A binder for the core-binding (CB) domain of Escherichia phage lambda integrase faces a mixed surface: a largely helical patch of aliphatic and aromatic side chains, bordered by polar and charged groups. The chemical problem is to cover the nonpolar patch without depriving its polar neighbors of partners. All structures and changes in binding described here are computed from modelled interfaces, and none is measured.

Target sequence: VTLHSWLDRYEKILASRGIKQKTLINYMSKIKAIRRGLPDAPLEDITTKEIAAMLNGYIDEGKAASAKLIRSTLSDAFREAI

Starting sequence of the 71-residue minibinder: SEIEELYELAEEIRKATSEEEARAAFERFKEIVERIERRNGGELSLEVEAILFRAMLLLLAKIIKRREKNQ

A model of the two together, with the target as the first chain:
């Protein structure tokens, strides 16, 4: 499974959960950041270097809090896959 | 070093032949990350953040593969 294809599935799951609209918008924003920052490659092929480059982009723009939120969005997605 | 251990454990997750093996390696990975976080006042370096993110992707891949077999 590729990263962006799995994110597509995760977005549908989020939309069906009945969570607050503000929370859904925040999650969708972080998913968008992951799509912009990481390639549509098999999950196992995405490298530490690519991830660091994405996170560095946010830190350079003064958005270190966004890097942390991107990680927390992935942690929630991880819980859904279990 | 701790960083080297994290890279080694991430490789163990990638090579794991079962979800259970992958989860076991990830638990050891998390223990190291938590120790670093405590020592550094709740902060992680960019490199540790990136490898943690990668370790989560690797474990997710194993879990999804297991779920697809159960369909």
């Amino acid at each position: 499974v590729t990263l962006h294809s799995w994110l597509d599935r995760y977005e549908k799951i989020l939309a069906s959960r009945g969570i607050k609209q503000k929370t859904l918008i925040n999650y969708m924003s972080k998913i968008k950041a992951i799509r912009r920052g990481l390639p549509d490659a098999p999950l196992e092929d995405i490298t530490t270097k690519e991830i660091a480059a994405m996170l560095n982009g946010y830190i350079d723009e003064g958005k270190a809090a966004s890097a942390k939120l991107i990680r927390s969005t992935l942690s929630d997605a991880f819980r859904e896959a279990i | 070093s701790e960083i080297e251990e994290l890279y080694e454990l991430a490789e163990e997750i990638r090579k794991a032949t079962s979800e259970e093996e992958a989860r076991a390696a990830f638990e050891r990975f998390k223990e190291i990350v938590e120790r670093i976080e405590r020592r550094n006042g709740g902060e992680l370096s960019l490199e540790v953040e990136a490898i943690l993110f990668r370790a989560m992707l690797l474990l997710l891949a194993k879990i999804i593969k297991r779920r697809e077999k159960n369909q």

The binder initially meets the target through its third helix. Each step makes substitutions in the parent sequence, meaning the best binder up to that point.

Step 1 combines Leu44Tyr and Leu57Trp. Binder Leu44, in a loop, grazes target Arg71, while Leu57, in helix 3, rests against target Ile46 and Leu74. The pair is predicted to destabilize the complex and is dropped. Tyr44 hydrogen-bonds to target Arg71, and Trp57 extends its reach to target Leu3, Leu38, Leu43 and Ile51, but binder Phe53 and Leu60 both lose packing. The bulky indole may displace its neighbors, although its effect cannot be separated from that of the tyrosine.

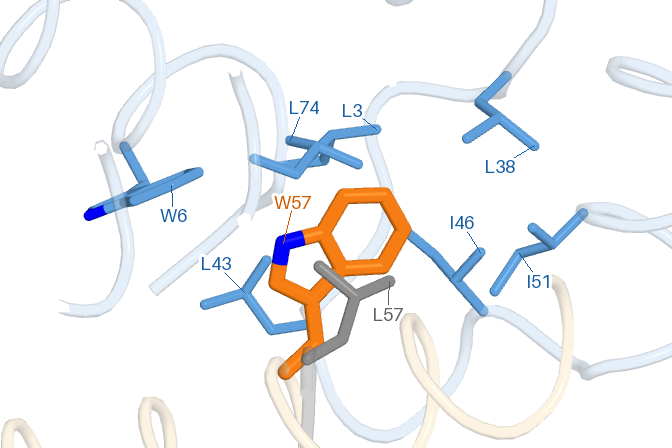
Leu57Trp among target Leu3, Leu38, Leu43, Ile46, Ile51 and Leu74, with the old side chain in gray, the new one in orange and target residues in blue. In every panel, a dashed line is a polar contact in that particular model; the text counts only contacts that most of the models share.

Step 2 introduces Arg14Lys, Glu20Arg and Phe53Leu. The first two positions, in helices 1 and 2, make no lasting contact with the target, whereas Phe53 projects from helix 3 among target Ile34, Leu38, Ile51, Met54, Ile70 and Leu74. The calculation is essentially indifferent, and the parent sequence stands. Leu53 covers a smaller patch, formed by target Ile51, Arg71 and Leu74, and binder Arg23 and Arg54 gain hydrogen bonds to the target backbone. The aromatic ring appears dispensable, perhaps because these bonds offset the lost packing.

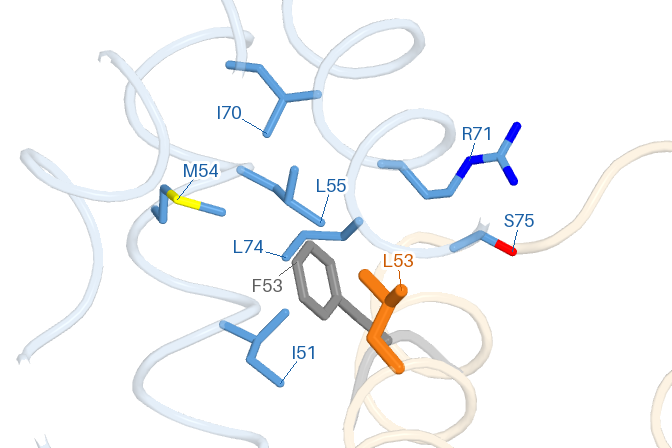
Phe53Leu beside target Ile51, Met54, Ile70, Arg71 and Leu74.

Step 3 pairs Lys15Asn, at a helix 1 position with no regular target partner, with Leu60Ala in helix 3, where the leucine touches target Trp6, Leu43 and Phe78. Predicted stability is about the same, so neither is retained. Ala60 reaches only target Phe78, while binder Arg14 engages target Glu44 and forms a salt bridge with Asp45. Either the leucine contributes little or the new polar contacts compensate for it.

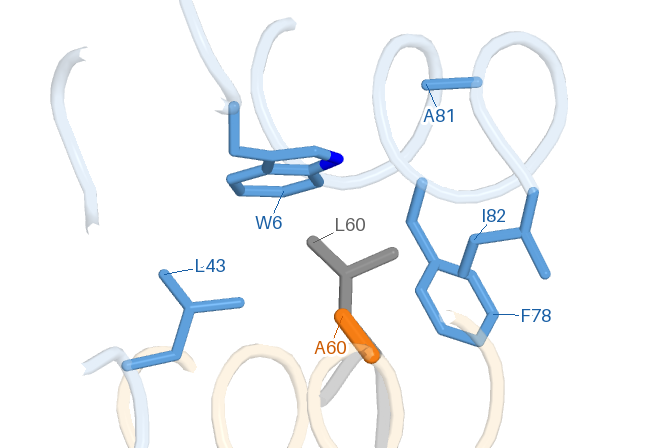
Leu60Ala facing target Trp6, Leu43 and Phe78.

Step 4 makes Phe53Trp and Ile64Met. Phe53 occupies the nonpolar cluster around target Ile51 and Leu74, and Ile64, farther along helix 3, meets target Val1 and Trp6. In silico the variant roughly matches the parent sequence, which is kept. Both new residues preserve the old contacts, and Trp53 adds target Arg71, but binder Leu60 loses target Phe78. A larger ring at position 53 seems to fit without offering a net advantage.

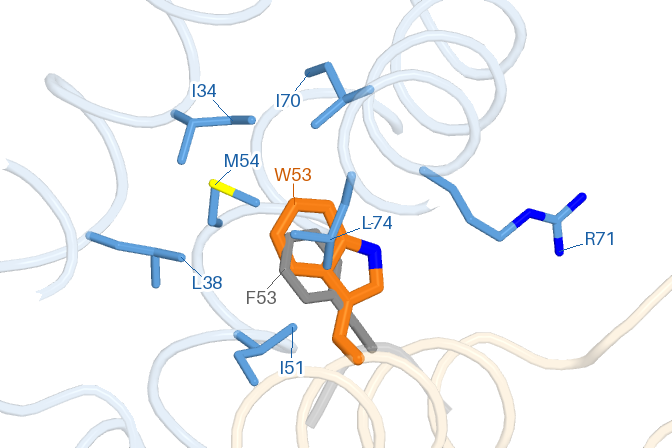
Phe53Trp among target Ile34, Leu38, Ile51, Met54, Ile70, Arg71 and Leu74.

Step 5 brings Leu46His and Leu58Tyr into helix 3. Leu46 lies against target Leu55 and Asn56, and Leu58 against target Glu44. The combination is strongly disfavored by the calculation and is discarded. The binder cannot be placed reliably on the target, so there are no new contacts to interpret. A polar imidazole may suit the surface at target Leu55 poorly, but the larger tyrosine could equally be responsible.

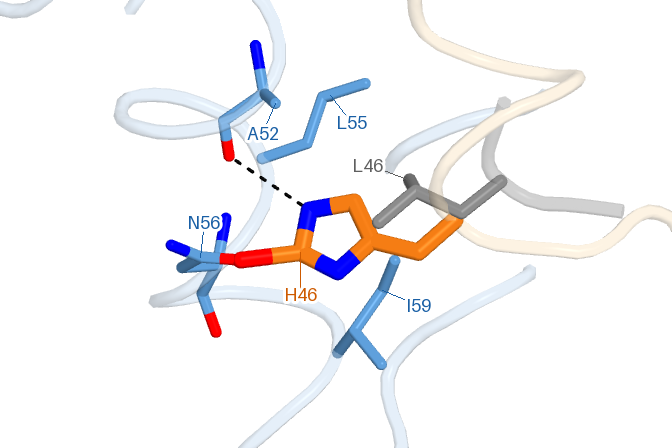
Leu46His shown with target Ala52, Leu55, Asn56 and Ile59.

Step 6 comprises Arg54His, Leu60Ala and Arg67Lys, all in helix 3. Arg54 hydrogen-bonds to the backbone of target Ile46 and leans on Thr48; binder Leu60 touches target Trp6, Leu43 and Phe78; and binder Arg67 bonds to the backbone of target Ala81. This variant underperforms in silico and is set aside. His54 and Lys67 preserve the backbone bonds and add others, but Lys67 approaches the similarly positive target Arg9, Ala60 makes only glancing contact, and binder Phe53 and Leu57 lose some packing. Repulsion and a looser nonpolar interface plausibly outweigh the added hydrogen bonds.

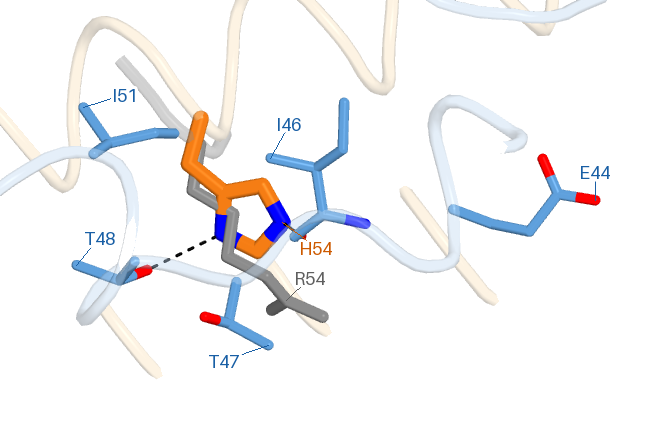
Arg54His near target Ile46, Thr48 and Ile51.

Step 7 applies Leu46Val and Leu58His, replacing the leucine that contacts target Leu55 and Asn56 and the one that contacts target Glu44. The result is computed to be slightly unfavorable, leaving the parent sequence in place. Val46 keeps its predecessor's partners and adds target Ala52, and His58 bonds to the backbone of target Glu44. The small penalty may reflect losses elsewhere, since binder Arg54 gives up its bond to target Ile46 and binder Leu60 leaves target Phe78.

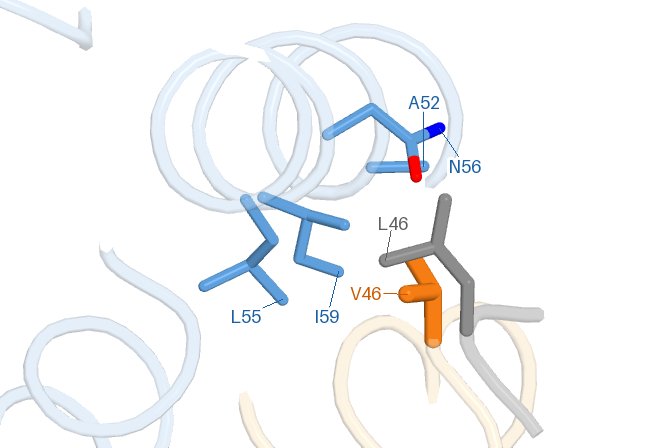
Leu46Val against target Ala52, Leu55, Asn56 and Ile59.

Step 8 alters the middle of helix 3 with Phe53Leu, Met56Glu and Leu57Ile. All three original residues touch target Leu74, with Phe53 also filling the cluster around target Ile51, Met56 meeting target Arg71, and Leu57 meeting target Ile46. Together the substitutions are predicted to stabilize the complex, and the variant becomes the parent sequence. Leu53 contacts target Ile51, Arg71, Leu74, Ser75 and Phe78. Glu56 hydrogen-bonds to target Ser75 and lies against Phe78, while Ile57 fits against target Leu43, Ile46 and Phe78. Packing thus shifts toward target Phe78, which may seat the helix better. Phe53Leu brings no gain in step 2, so the benefit probably involves the other substitutions or the combination.

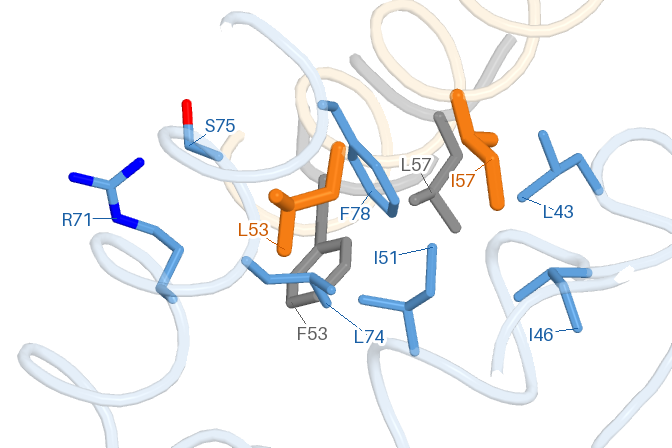
Phe53Leu and Leu57Ile with target Leu43, Ile46, Ile51, Leu74, Ser75 and Phe78.

Step 9 joins Leu46Val to Glu56Lys. In the parent sequence, Leu46 spans target Ala52, Leu55, Asn56 and Ile59, and Glu56 engages target Ser75 and Phe78. The variant outperforms it in silico by a large margin, and both substitutions are carried forward. Val46 retains all but target Ile59, Lys56 preserves the Ser75 hydrogen bond and the Phe78 contact, and binder Ile51 now touches target Thr48. These modest changes do not explain the size of the gain. Because Leu46Val also appears in the slightly unfavorable step 7, any benefit from it may depend on its surroundings.

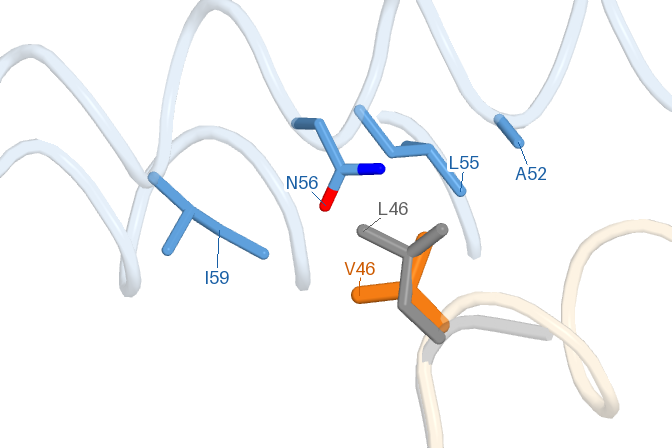
Leu46Val alongside target Ala52, Leu55, Asn56 and Ile59.

Step 10 tests Leu53Asn with Ile57Met. Leu53 sits against target Ile51, Arg71, Leu74 and Ser75, and Ile57 against target Leu43, Ile46 and Phe78. A large destabilization is predicted, and the pair is rejected. Met57 keeps the isoleucine's partners and adds target Ile51, whereas Asn53 touches only target Ile51 and Leu74. The likeliest cost is an amide drawn out of water onto a nonpolar surface with no hydrogen bond to the target, though the flexible methionine may contribute.

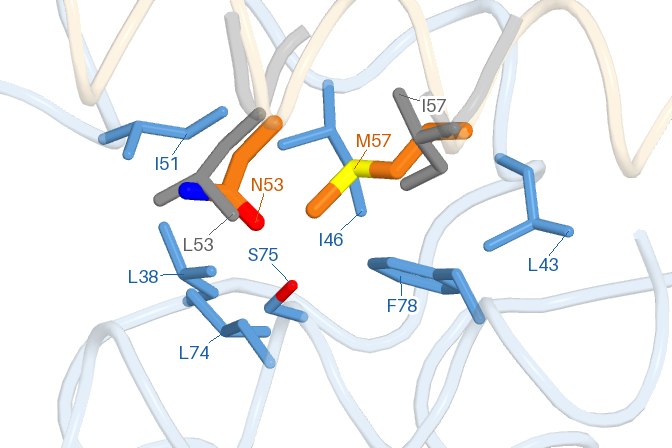
Leu53Asn and Ile57Met among target Leu43, Ile46, Ile51, Leu74 and Phe78.

Step 11 combines Lys56Met, Ile57Leu and Leu60Ala. Each original residue touches target Phe78; in addition, Lys56 bonds to target Ser75, Ile57 meets target Leu43 and Ile46, and Leu60 meets target Trp6 and Leu43. The calculation disfavors the set, and it is not adopted. Met56 spreads over target Ser75, Phe78, Arg79 and Ile82 without the hydrogen bond, Leu57 has the same partners as isoleucine, and Ala60 retains only target Phe78. Loss of the bond to target Ser75 is a plausible cause, but it is not isolated here.

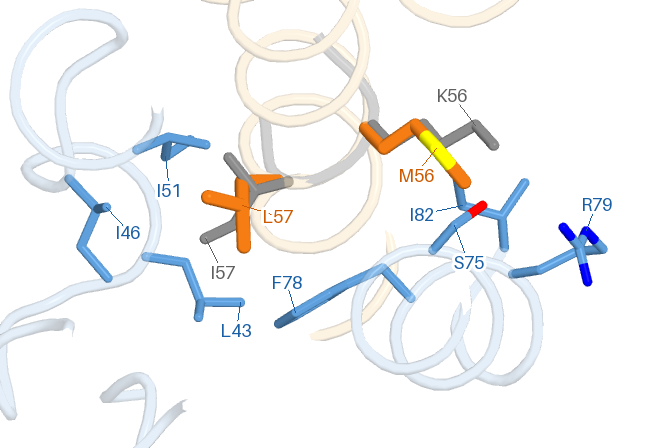
Lys56Met and Ile57Leu with target Leu43, Ile46, Ser75, Phe78, Arg79 and Ile82.

Step 12 pairs Glu49Ser with Leu60Ala. Glu49, in helix 3, lies along target Arg71 and forms a salt bridge with it, while Leu60 still contacts target Trp6, Leu43 and Phe78. The pair is computed to be slightly favorable and enters the parent sequence. Ser49 holds target Arg71 through a hydrogen bond, and Ala60 touches target Phe78. Binder Arg23 and Leu59 gain contact with target Ile82, as does binder Ala61 with target Leu43. Shorter side chains may let neighboring residues approach, although the mixed results with Ala60 in earlier steps suggest that it is tolerated rather than beneficial in itself.

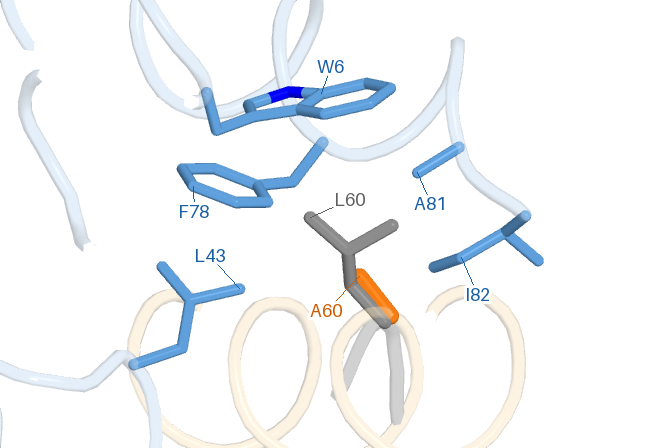
Leu60Ala near target Trp6, Leu43, Phe78 and Ile82.

Step 13 introduces Arg14Lys and Lys56Glu. Arg14 has no persistent target partner, and Lys56 bonds to target Ser75 while lying near the positive charge of target Arg79. The computed effect is about neutral, so the parent sequence is unchanged. Lys14 brushes target Glu44, and Glu56 keeps the Ser75 bond while forming a salt bridge with target Arg79. That attraction may be offset by the loss of the bond between binder Ser49 and target Arg71. The result also argues against crediting the gain in step 9 to lysine alone.

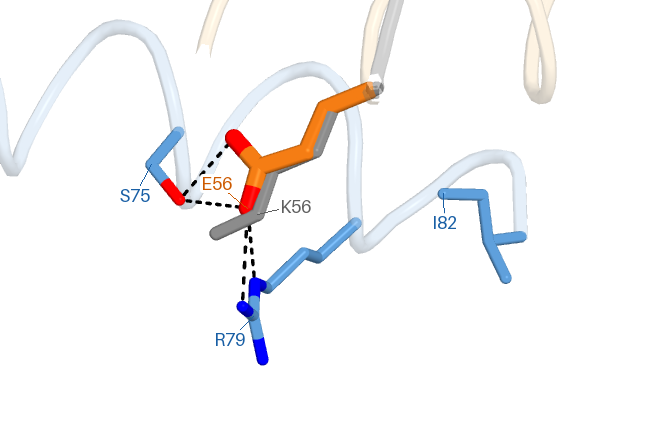
Lys56Glu beside target Ser75, Arg79 and Ile82.

Step 14 combines Thr17Gly with Lys56Glu. Thr17 is a loop residue that does not engage the target, and Lys56 again starts beside target Ser75 and Arg79. The variant underperforms in silico and is dropped. Gly17 likewise stays clear of the target, and Glu56 makes the same polar interactions as in step 13. Binder Ser49 again loses its bond, and binder Tyr7 and Arg54 now lose target Thr48. The comparison points tentatively to glycine, whose flexibility could loosen the connection between the first two helices.

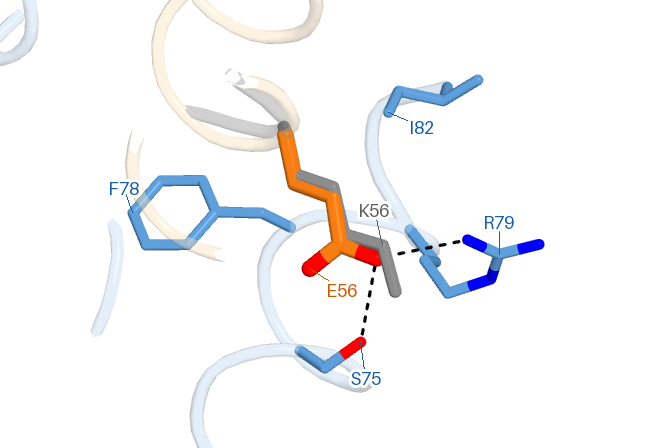
Lys56Glu with target Ser75, Phe78, Arg79 and Ile82.

Step 15 makes Ala60Val, Ala61Trp and Arg67Tyr in helix 3. Ala60 touches target Phe78, Ala61 touches target Leu43, and Arg67 no longer has a consistent partner. Little change in stability is predicted, and none is kept. Val60 adds target Trp6, Trp61 adds packing and a hydrogen bond with target Glu44, and Tyr67 remains unengaged. These gains may be cancelled as binder Arg23 and Leu59 release target Ile82 and binder Leu58 releases target Glu44.

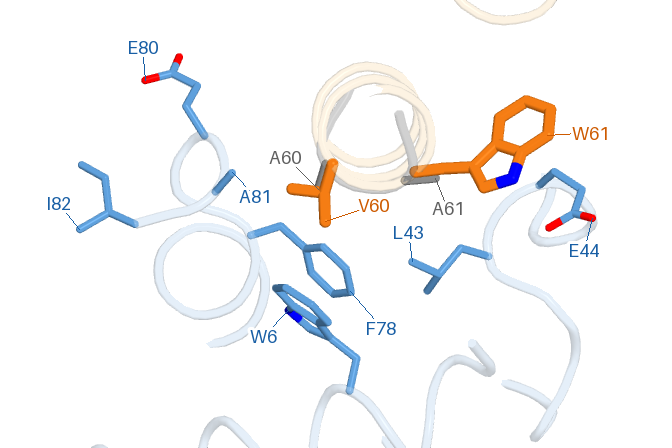
Ala60Val and Ala61Trp near target Trp6, Leu43, Glu44 and Phe78.

Step 16 applies Glu8Arg and Ile51Arg. Glu8, in helix 1, makes no sustained contact, and binder Ile51, in helix 3, only skims target Thr48. The calculation shows no clear preference, and the parent sequence is retained. Arg8 stays unengaged and Arg51 settles against target Thr48, while binder Tyr7 loses that contact and binder Glu68 loses its salt bridge with target Arg9. The changes appear to trade one peripheral interaction for others.

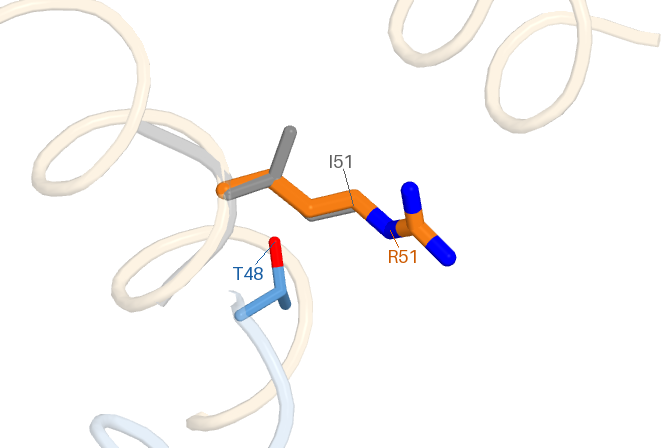
Binder Ile51Arg next to target Thr48.

The best design overall is the one from step 12, which far outperforms the starting binder in silico and has a confidently predicted interface. Relative to the start, it carries Leu46Val, Glu49Ser, Phe53Leu, Met56Lys, Leu57Ile and Leu60Ala.

Final sequence: SEIEELYELAEEIRKATSEEEARAAFERFKEIVERIERRNGGELSVEVSAILLRAKILLAAKIIKRREKNQ

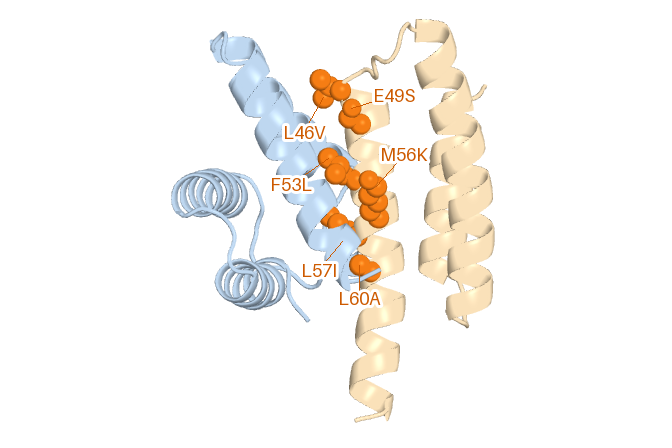
The whole final complex, with the target in pale blue, the binder in pale orange and the side chains that differ from the start as orange spheres.

For this target, the predictions favor a helix that presents medium-sized aliphatic side chains to the nonpolar patch: binder Val46 against target Ala52, Leu55 and Asn56, binder Leu53 against target Ile51 and Leu74, and binder Ile57 against target Leu43 and Phe78. Position 53 also accepts aromatic rings in the starting context, and alanine suffices at position 60. Binder Ala50 and Ala61 fill out this face, while binder Leu59, Ile63 and Ile64 extend it toward target Ile82, Val1 and Trp6.

Along the border, the favored design supplies hydrogen bonds from binder position 49 to target Arg71, from position 56 to target Ser75, and from binder Arg54 and Arg23 to the target backbone. At position 56, the ability to make that bond appears to matter more than the sign of the charge. The predictions disfavor variants with asparagine at binder position 53, histidine at 46 together with tyrosine at 58, tryptophan at 57, glycine at loop position 17, or histidine at 54 together with lysine at 67. Each occurs alongside other substitutions, so individual blame remains an inference. Extra bulk or an added salt bridge is not reliably favored, and is best judged by whether the rest of the helix keeps its contacts.